Scientist: We start from a 66-residue minibinder against a metal dependent phosphohydrolase from Halobacteroidaceae.

Target: MDNRLAKAFVGIIELRDEYTSTHSKNVAKYSLQLGKGLQLDKTTLNNLRFAALLHDIGKIAVPDTILHKTTTLTEDEFIEVKRHSIVGAKAVKQANFNDAIILGIRYHHEFFNGDGYPDGLQGEGIPLISRIIAVADAFDAMTSKRPYREAFSHKKAIKELENCSGSQFDPKIVDVFVELFVDSQMSLN

Starting binder: MTQEEFRERIKNAPEEDQELLEQMAERIGNMGTYSSEDLEALLPFLFRAVTKLTPEGKELFARYLE

Here is the predicted structure of the unmutated complex.
């Protein structure tokens, strides 16, 4: 699977939700900058690129009424949205993507403290690719305009990442993100 | 490109790709009518379909939603 084909699959989600397509591309950009800051090898960076690009691909299966809802999701609706990580991982597994990409997608909503989903993995039990995507995903989600909320400033989003360091996020990855931001080495949207 | 533009370009794609590209276009265009079960099956179908396309067919699909 080449990069253009992966972006085409992200484009299928755009037919249902324009935010998700742009978001996925931004998350891939931030994840690669983090991976380079962590000095990951070329193979791991390539796996990170595909996992980040495709991390939300499972949202294609979220019902339109939930996906475009303007108000707070009910508990049952949120359970349905949470399935996107499993659905996305299953789809790429059936397409014979390697395990690093599959697990990167499956676990990108795991919390470093073990309070995440789908399996409640903790700490370094969470795949590194997933821990990187989690930081990039949260940053883009906070800083992107959405129809139903204002975007955070970049400084406010950085502060929130720091406040959740060690709980939601891997502290080492947050430290790299902050360093890249302070040194103006992060390409921001 | 629009789905209509994509379907027009399929007519000029390699003959061996045309039926599969038409199936892909039809399923993507009908997503709004699908059950959750059908939507969960859509991605595996599309991923498998892409592996069967010629390089020209893959390029056409890549440009469709680029």
């Amino acid at each position: 699977m080449d990069n253009r084909l992966a972006k085409a699959f992200v484009g299928i989600i755009e037919l249902r939700d324009e935010y998700t397509s742009t978001h996925s591309k931004n998350v891939a950009k931030y994840s690669l900058q983090l991976g380079k800051g962590l000095q990951l090898d070329k193979t791991t960076l390539n796996n990170l690129r595909f996992a980040a690009l495709l991390h939300d691909i499972g949202k294609i299966a979220v019902p339109d009424t939930i996906l475009h809802k303007t108000t707070t999701l009910t508990e049952d609706e949120f359970i349905e949205v949470k399935r996107h990580s499993i659905v996305g991982a299953k789809a790429v597994k059936q397409a014979n993507f390697n395990d690093a990409i599959i697990l990167g997608i499956r676990y990108h909503h795991e919390f470093f403290n073990g309070d995440g989903y789908p399996d409640g993995l903790q700490g370094e039990g969470i795949p590194l690719i997933s821990r990187i995507i989690a930081v990039a995903d949260a940053f883009d989600a906070m800083t992107s305009k959405r129809p139903y909320r204002e975007a955070f400033s970049h400084k406010k989003a950085i502060k929130e990442l720091e406040n959740c360091s060690g709980s939601q996020f891997d502290p080492k990855i947050v430290d790299v993100f902050v360093e890249l931001f302070v040194d103006s080495q992060m390409s921001l949207n | 490109m629009t789905q209509e533009e994509f379907r027009e370009r399929i007519k000029n794609a390699p003959e061996e790709d045309q039926e599969l590209l038409e199936q892909m276009a039809e399923r993507i265009g009908n997503m709004g009518t699908y059950s959750s079960e059908d939507l969960e099956a859509l991605l595996p179908f599309l991923f498998r379909a892409v592996t069967k396309l010629t390089p020209e067919g893959k390029e056409l699909f890549a440009r469709y939603l680029e």

How does it sit?

Colleague: These structures and binding effects are computed estimates, not measurements. The binder's third helix lays Leu39, Leu43, Leu46, Phe47 and Val50 on a hydrophobic target surface including Phe9, Ile57, Ile60 and Ala91. Binder Glu40 forms a salt bridge with target Arg83, while binder Glu59 and Glu66 pair with target Arg4.

Scientist: Which is predicted to bind more tightly, the L46M+E66Y variant or the starting design?

Colleague: They look equivalent. Methionine packs on target Phe9 as leucine does, while the terminal tyrosine trades the Arg4 salt bridge for packing on target Lys7. Neither is kept.

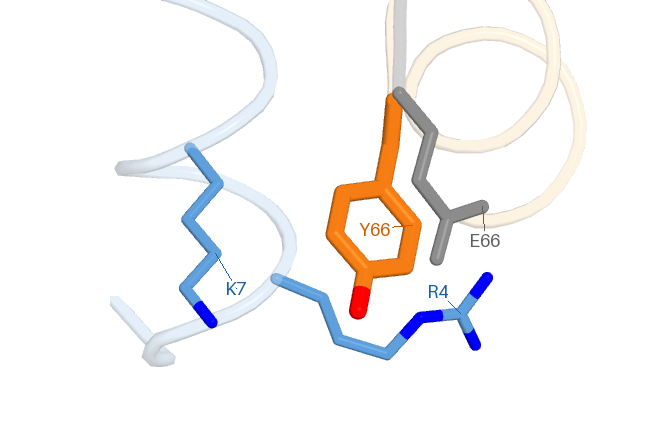
E66Y beside target Arg4 and Lys7, with the old side chain gray, the new orange and target residues blue. Only one of the repeated predictions is pictured each time, with dashes for its possible hydrogen bonds; the discussion ignores those that don't recur across predictions.

Scientist: Could L39R weaken the interaction?

Colleague: Unlikely; it is predicted to strengthen it, and becomes the incumbent. Leucine packs on target Ile60 and Ala61. Arginine keeps the Ile60 packing and hydrogen bonds to that residue's backbone, which may outweigh the like charge of nearby target Arg16.

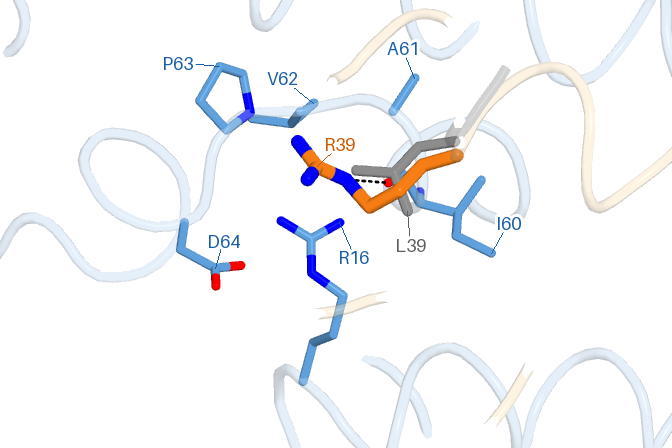
L39R with target Arg16 and Ile60 through Asp64.

Scientist: Does E15P+T51P give better affinity than the incumbent?

Colleague: No, predicted affinity is about equal. Neither position, in the second and third helices respectively, touches the target steadily before or after. The incumbent stays.

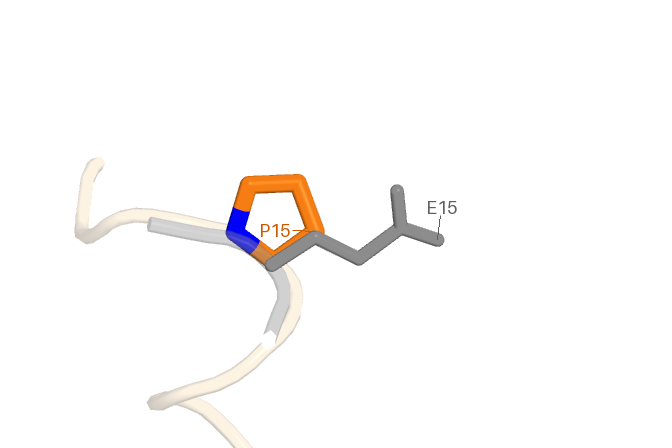
E15P, with no target residue close enough to draw.

Scientist: Consider L65Y. Does it raise, lower or preserve binding?

Colleague: It should preserve it. This fourth-helix leucine packs on target Ala8, Gly11, Ile12 and Leu15. With tyrosine the pose shifts, and the ring meets target Lys7, Val10, Phe50 and Leu53 and hydrogen bonds to target Arg49. Binder Met31 and Leu46 lose packing, perhaps cancelling the gain, so it is dropped.

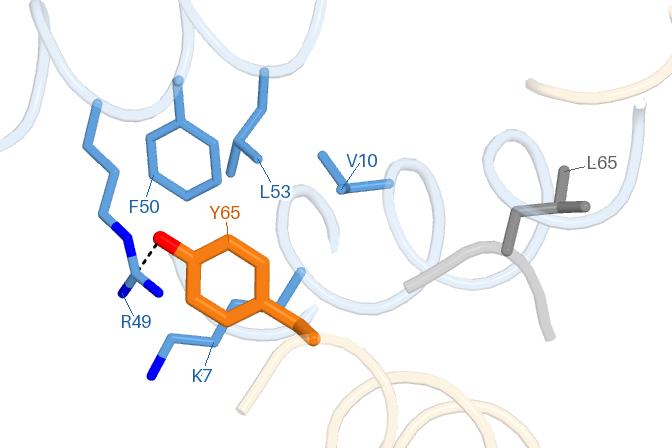
L65Y near target Lys7, Arg49 and Phe50, with the old binder laid onto the new pose.

Scientist: Is L46M alone predicted to strengthen or weaken binding?

Colleague: Neither; predicted binding stays about the same. Both hydrophobic side chains pack on target Phe9, and the incumbent keeps leucine.

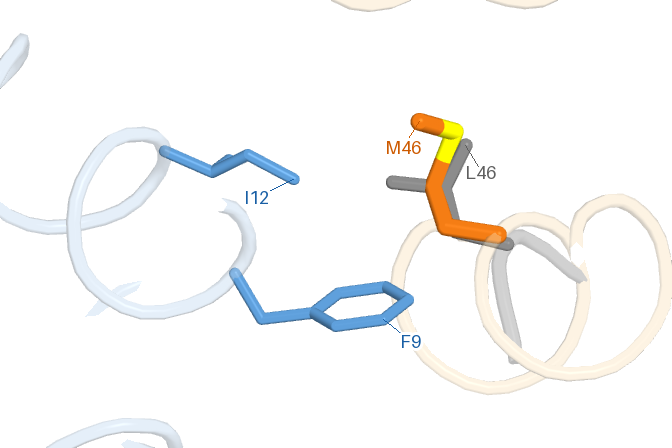
L46M with target Phe9 and Ile12.

Scientist: Describe the change in predicted affinity from L42W+R63L.

Colleague: It rises, giving a new incumbent. Tryptophan packs on target Ile60, as leucine does. Binder Arg63, in the fourth helix, sits near target Arg4, whereas its replacement barely reaches it. Binder Arg39 also gains a hydrogen bond to target Val62's backbone. Relieving charge repulsion plausibly helps, but this trial cannot separate the substitutions.

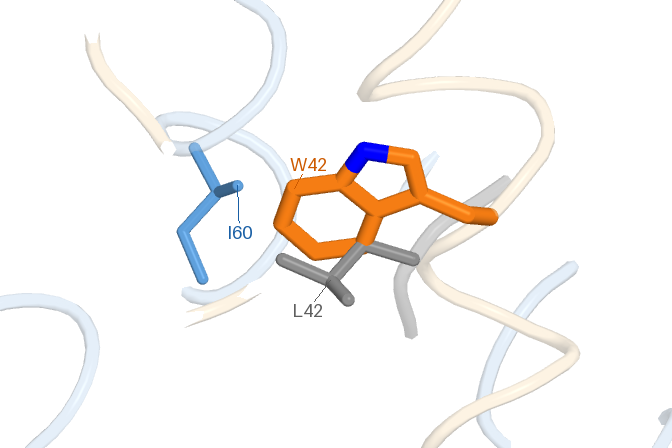
L42W with target Ile60.

Scientist: Compare the P44Y variant with the incumbent: which binds more tightly?

Colleague: The variant, by prediction, so it takes over. Proline contacts target Ala91 and Gln94; tyrosine extends to Val87 and Lys90 too. The ring probably covers more of that target helix, and losing proline may also suit the binder's third helix.

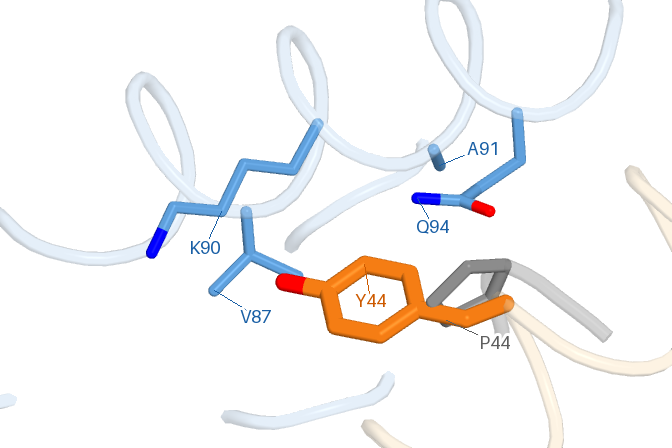
P44Y with target Val87, Lys90, Ala91 and Gln94.

Scientist: Could F47Y+V50I+L65E weaken the interaction?

Colleague: Yes, predicted binding is far weaker, and they are discarded. No reliable pose emerges. In the incumbent all three rest on hydrophobic target residues, including Phe9, with binder Phe47 also reaching Ile57, Ala91 and Val92. Burying a hydroxyl or a charge there could be costly, but no single substitution can be blamed.

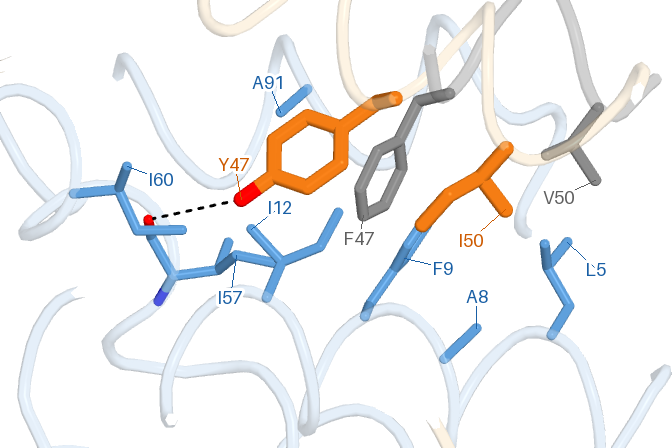
F47Y and V50I with target residues including Leu5, Phe9, Ile57 and Ala91.

Scientist: Does E40K+Y44F improve affinity?

Colleague: No, it is computed to be about equal, so the incumbent stays. Lysine loses the salt bridge to target Arg83 but still packs on target Val87. Phenylalanine keeps tyrosine's contacts, suggesting the ring matters more than the hydroxyl.

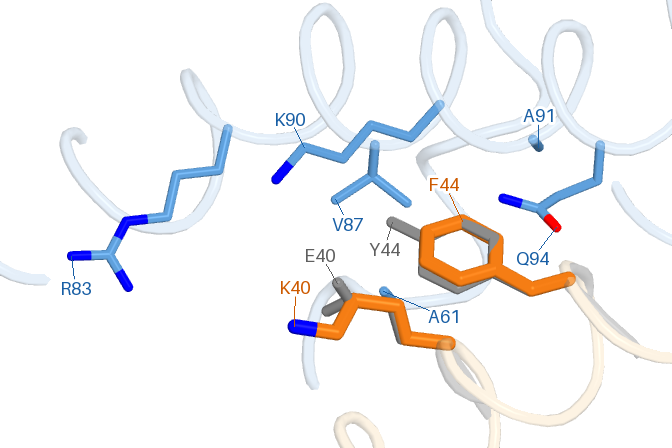
E40K and Y44F with target residues including Arg83, Val87, Lys90 and Gln94.

Scientist: What does F47L+A62Y do to binding?

Colleague: It lowers predicted binding sharply, and is rejected. Leucine keeps target Phe9, Ala91, Val92 and Ala95 but loses Met1 and Ile57. Tyrosine, replacing a fourth-helix alanine on target Arg4, adds Leu5 and Ala8, yet binder Leu43 and Leu46 lose packing. An underfilled pocket or a crowding tyrosine could explain it.

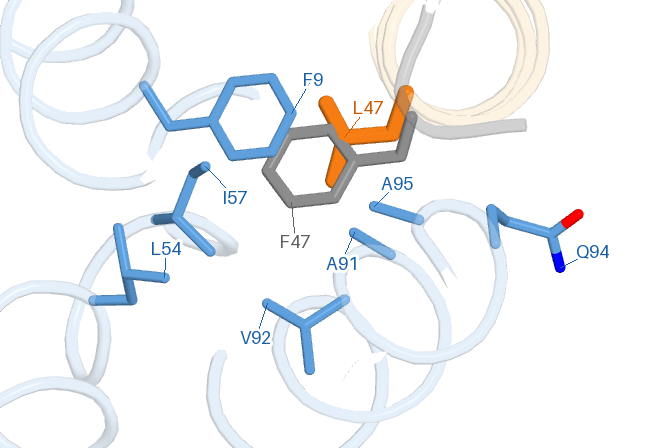
F47L with target residues including Phe9, Ile57, Ala91 and Val92.

Scientist: Is R48Y+E59Q predicted to strengthen or weaken binding?

Colleague: To weaken it, so neither is kept. Binder Arg48 hydrogen bonds to target Gln94, and binder Glu59 pairs with target Arg4. Their replacements only graze those partners, and either loss might be responsible.

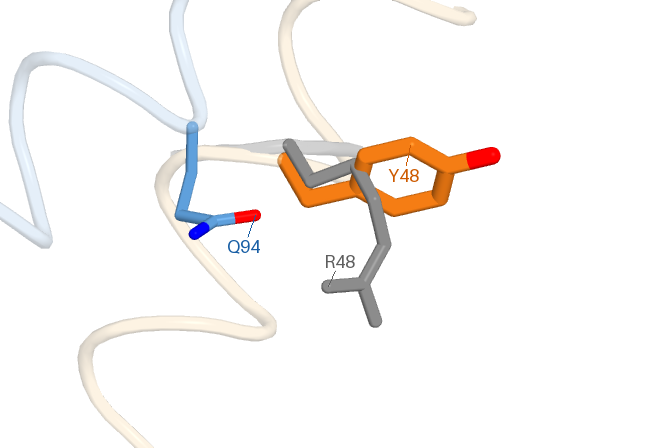
R48Y with target Gln94.

Scientist: How does predicted affinity change with Y44W+F61Q?

Colleague: It falls steeply, and the incumbent stands. The complex cannot be modelled with confidence. Tryptophan may be too bulky where tyrosine lies along target Val87 to Gln94, or glutamine too polar where binder Phe61 packs on target Leu5 and Phe9.

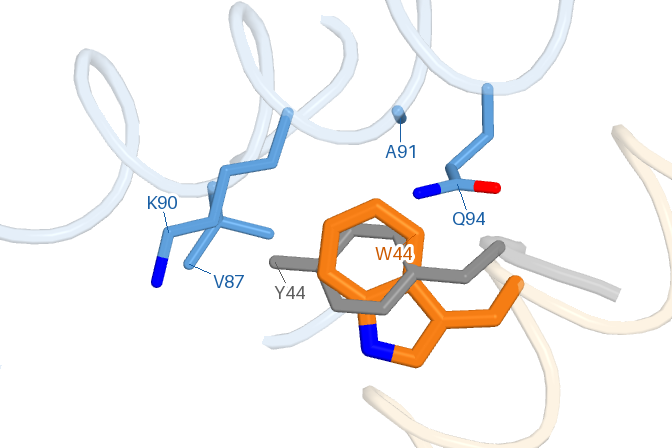
Y44W with target Val87, Lys90, Ala91 and Gln94.

Scientist: Which binds more tightly, the variant with T51P alone or the incumbent?

Colleague: The incumbent is predicted to, and stays. Proline packs on target Ala95, as threonine now does. However, binder Arg39 loses a salt bridge to target Asp64, and binder Leu46 leaves target Phe9. Proline may alter the third helix in a way this design accommodates poorly.

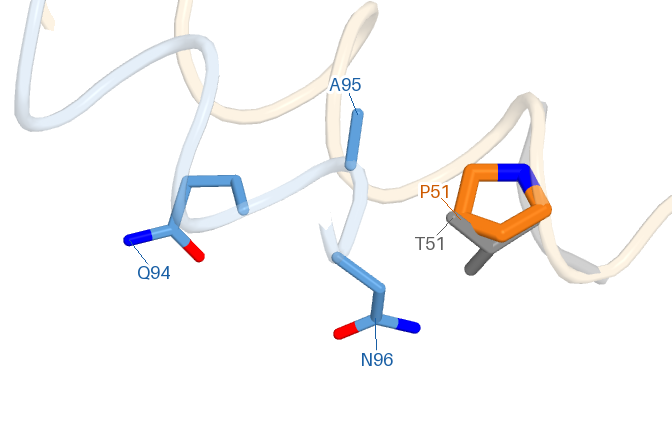
T51P with target Gln94, Ala95 and Asn96.

Scientist: Could E15P alone weaken the interaction?

Colleague: Unlikely; predicted binding stays similar. Neither glutamate nor proline makes steady target contact here, and the substitution is left out.

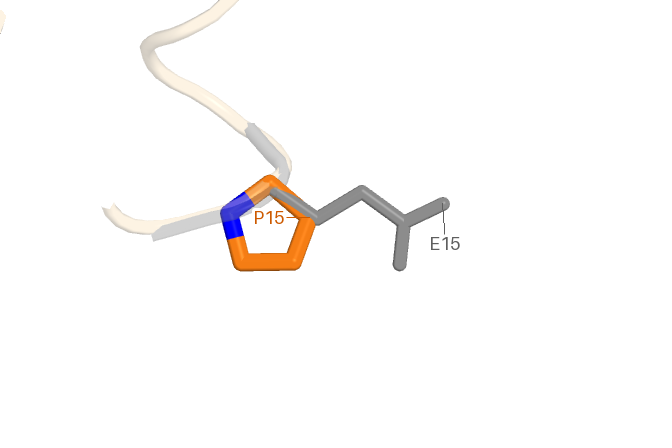
E15P, with no target residue near enough to show.

Scientist: Does N12R+W42L+T51P give better affinity than the incumbent?

Colleague: Yes, predicted affinity is better, and all three are kept. Position 12, in the first helix, has no steady target contact either way, and restoring Leu42 gives up packing on target Ile60. The pose shifts: position 51 moves from target Ala95 to Phe9, and binder Ser36 hydrogen bonds to target Ala61's backbone, while binder Arg39 loses its backbone hydrogen bonds. Since T51P alone is unfavorable, its effect seems to depend on context; the contacts don't settle why this combination gains.

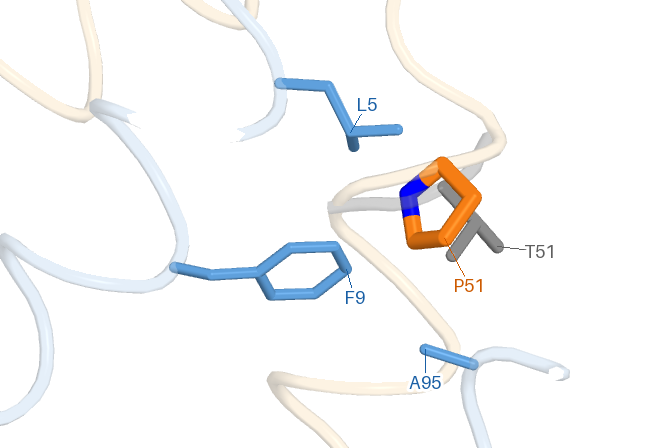
T51P near target Leu5, Phe9 and Ala95, with the old binder laid onto the new pose.

Scientist: Which design is best overall?

Colleague: That one, carrying N12R+L39R+P44Y+T51P+R63L. Its interface is confidently modelled, and its predicted binding is far better than at the start.

Final binder: MTQEEFRERIKRAPEEDQELLEQMAERIGNMGTYSSEDREALLYFLFRAVPKLTPEGKELFALYLE

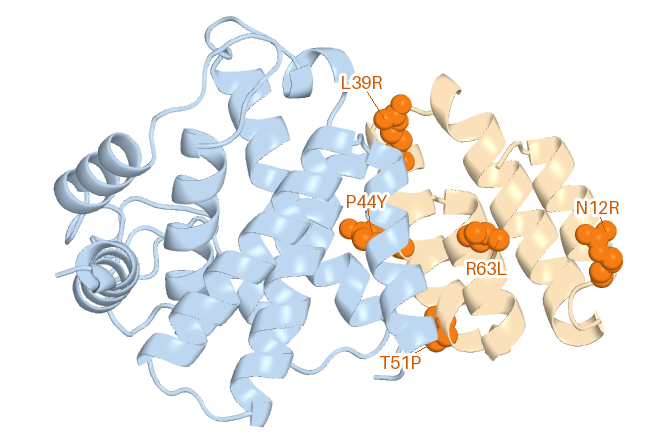
The final complex, with the target pale blue, the binder pale orange and side chains that differ from the start as orange spheres.

Scientist: What does this target want from a binder?

Colleague: The predictions favor a hydrophobic center: binder Phe47 among target Phe9, Ile12, Ile57 and Val92, supported by binder Leu43, Leu46, Val50, Phe61 and Leu65. At the edges, they favor binder Arg39 near target Ile60 and Asp64, and a tyrosine or phenylalanine at binder position 44. They support keeping binder Arg48 for target Gln94 and binder Glu59 for target Arg4, and perhaps leaving binder position 63 uncharged.

They argue against shrinking Phe47, adding polar groups to the hydrophobic face, or crowding positions 44 and 62, though those warnings all rest on combined substitutions. Proline at binder position 51 is favored only together with N12R+W42L.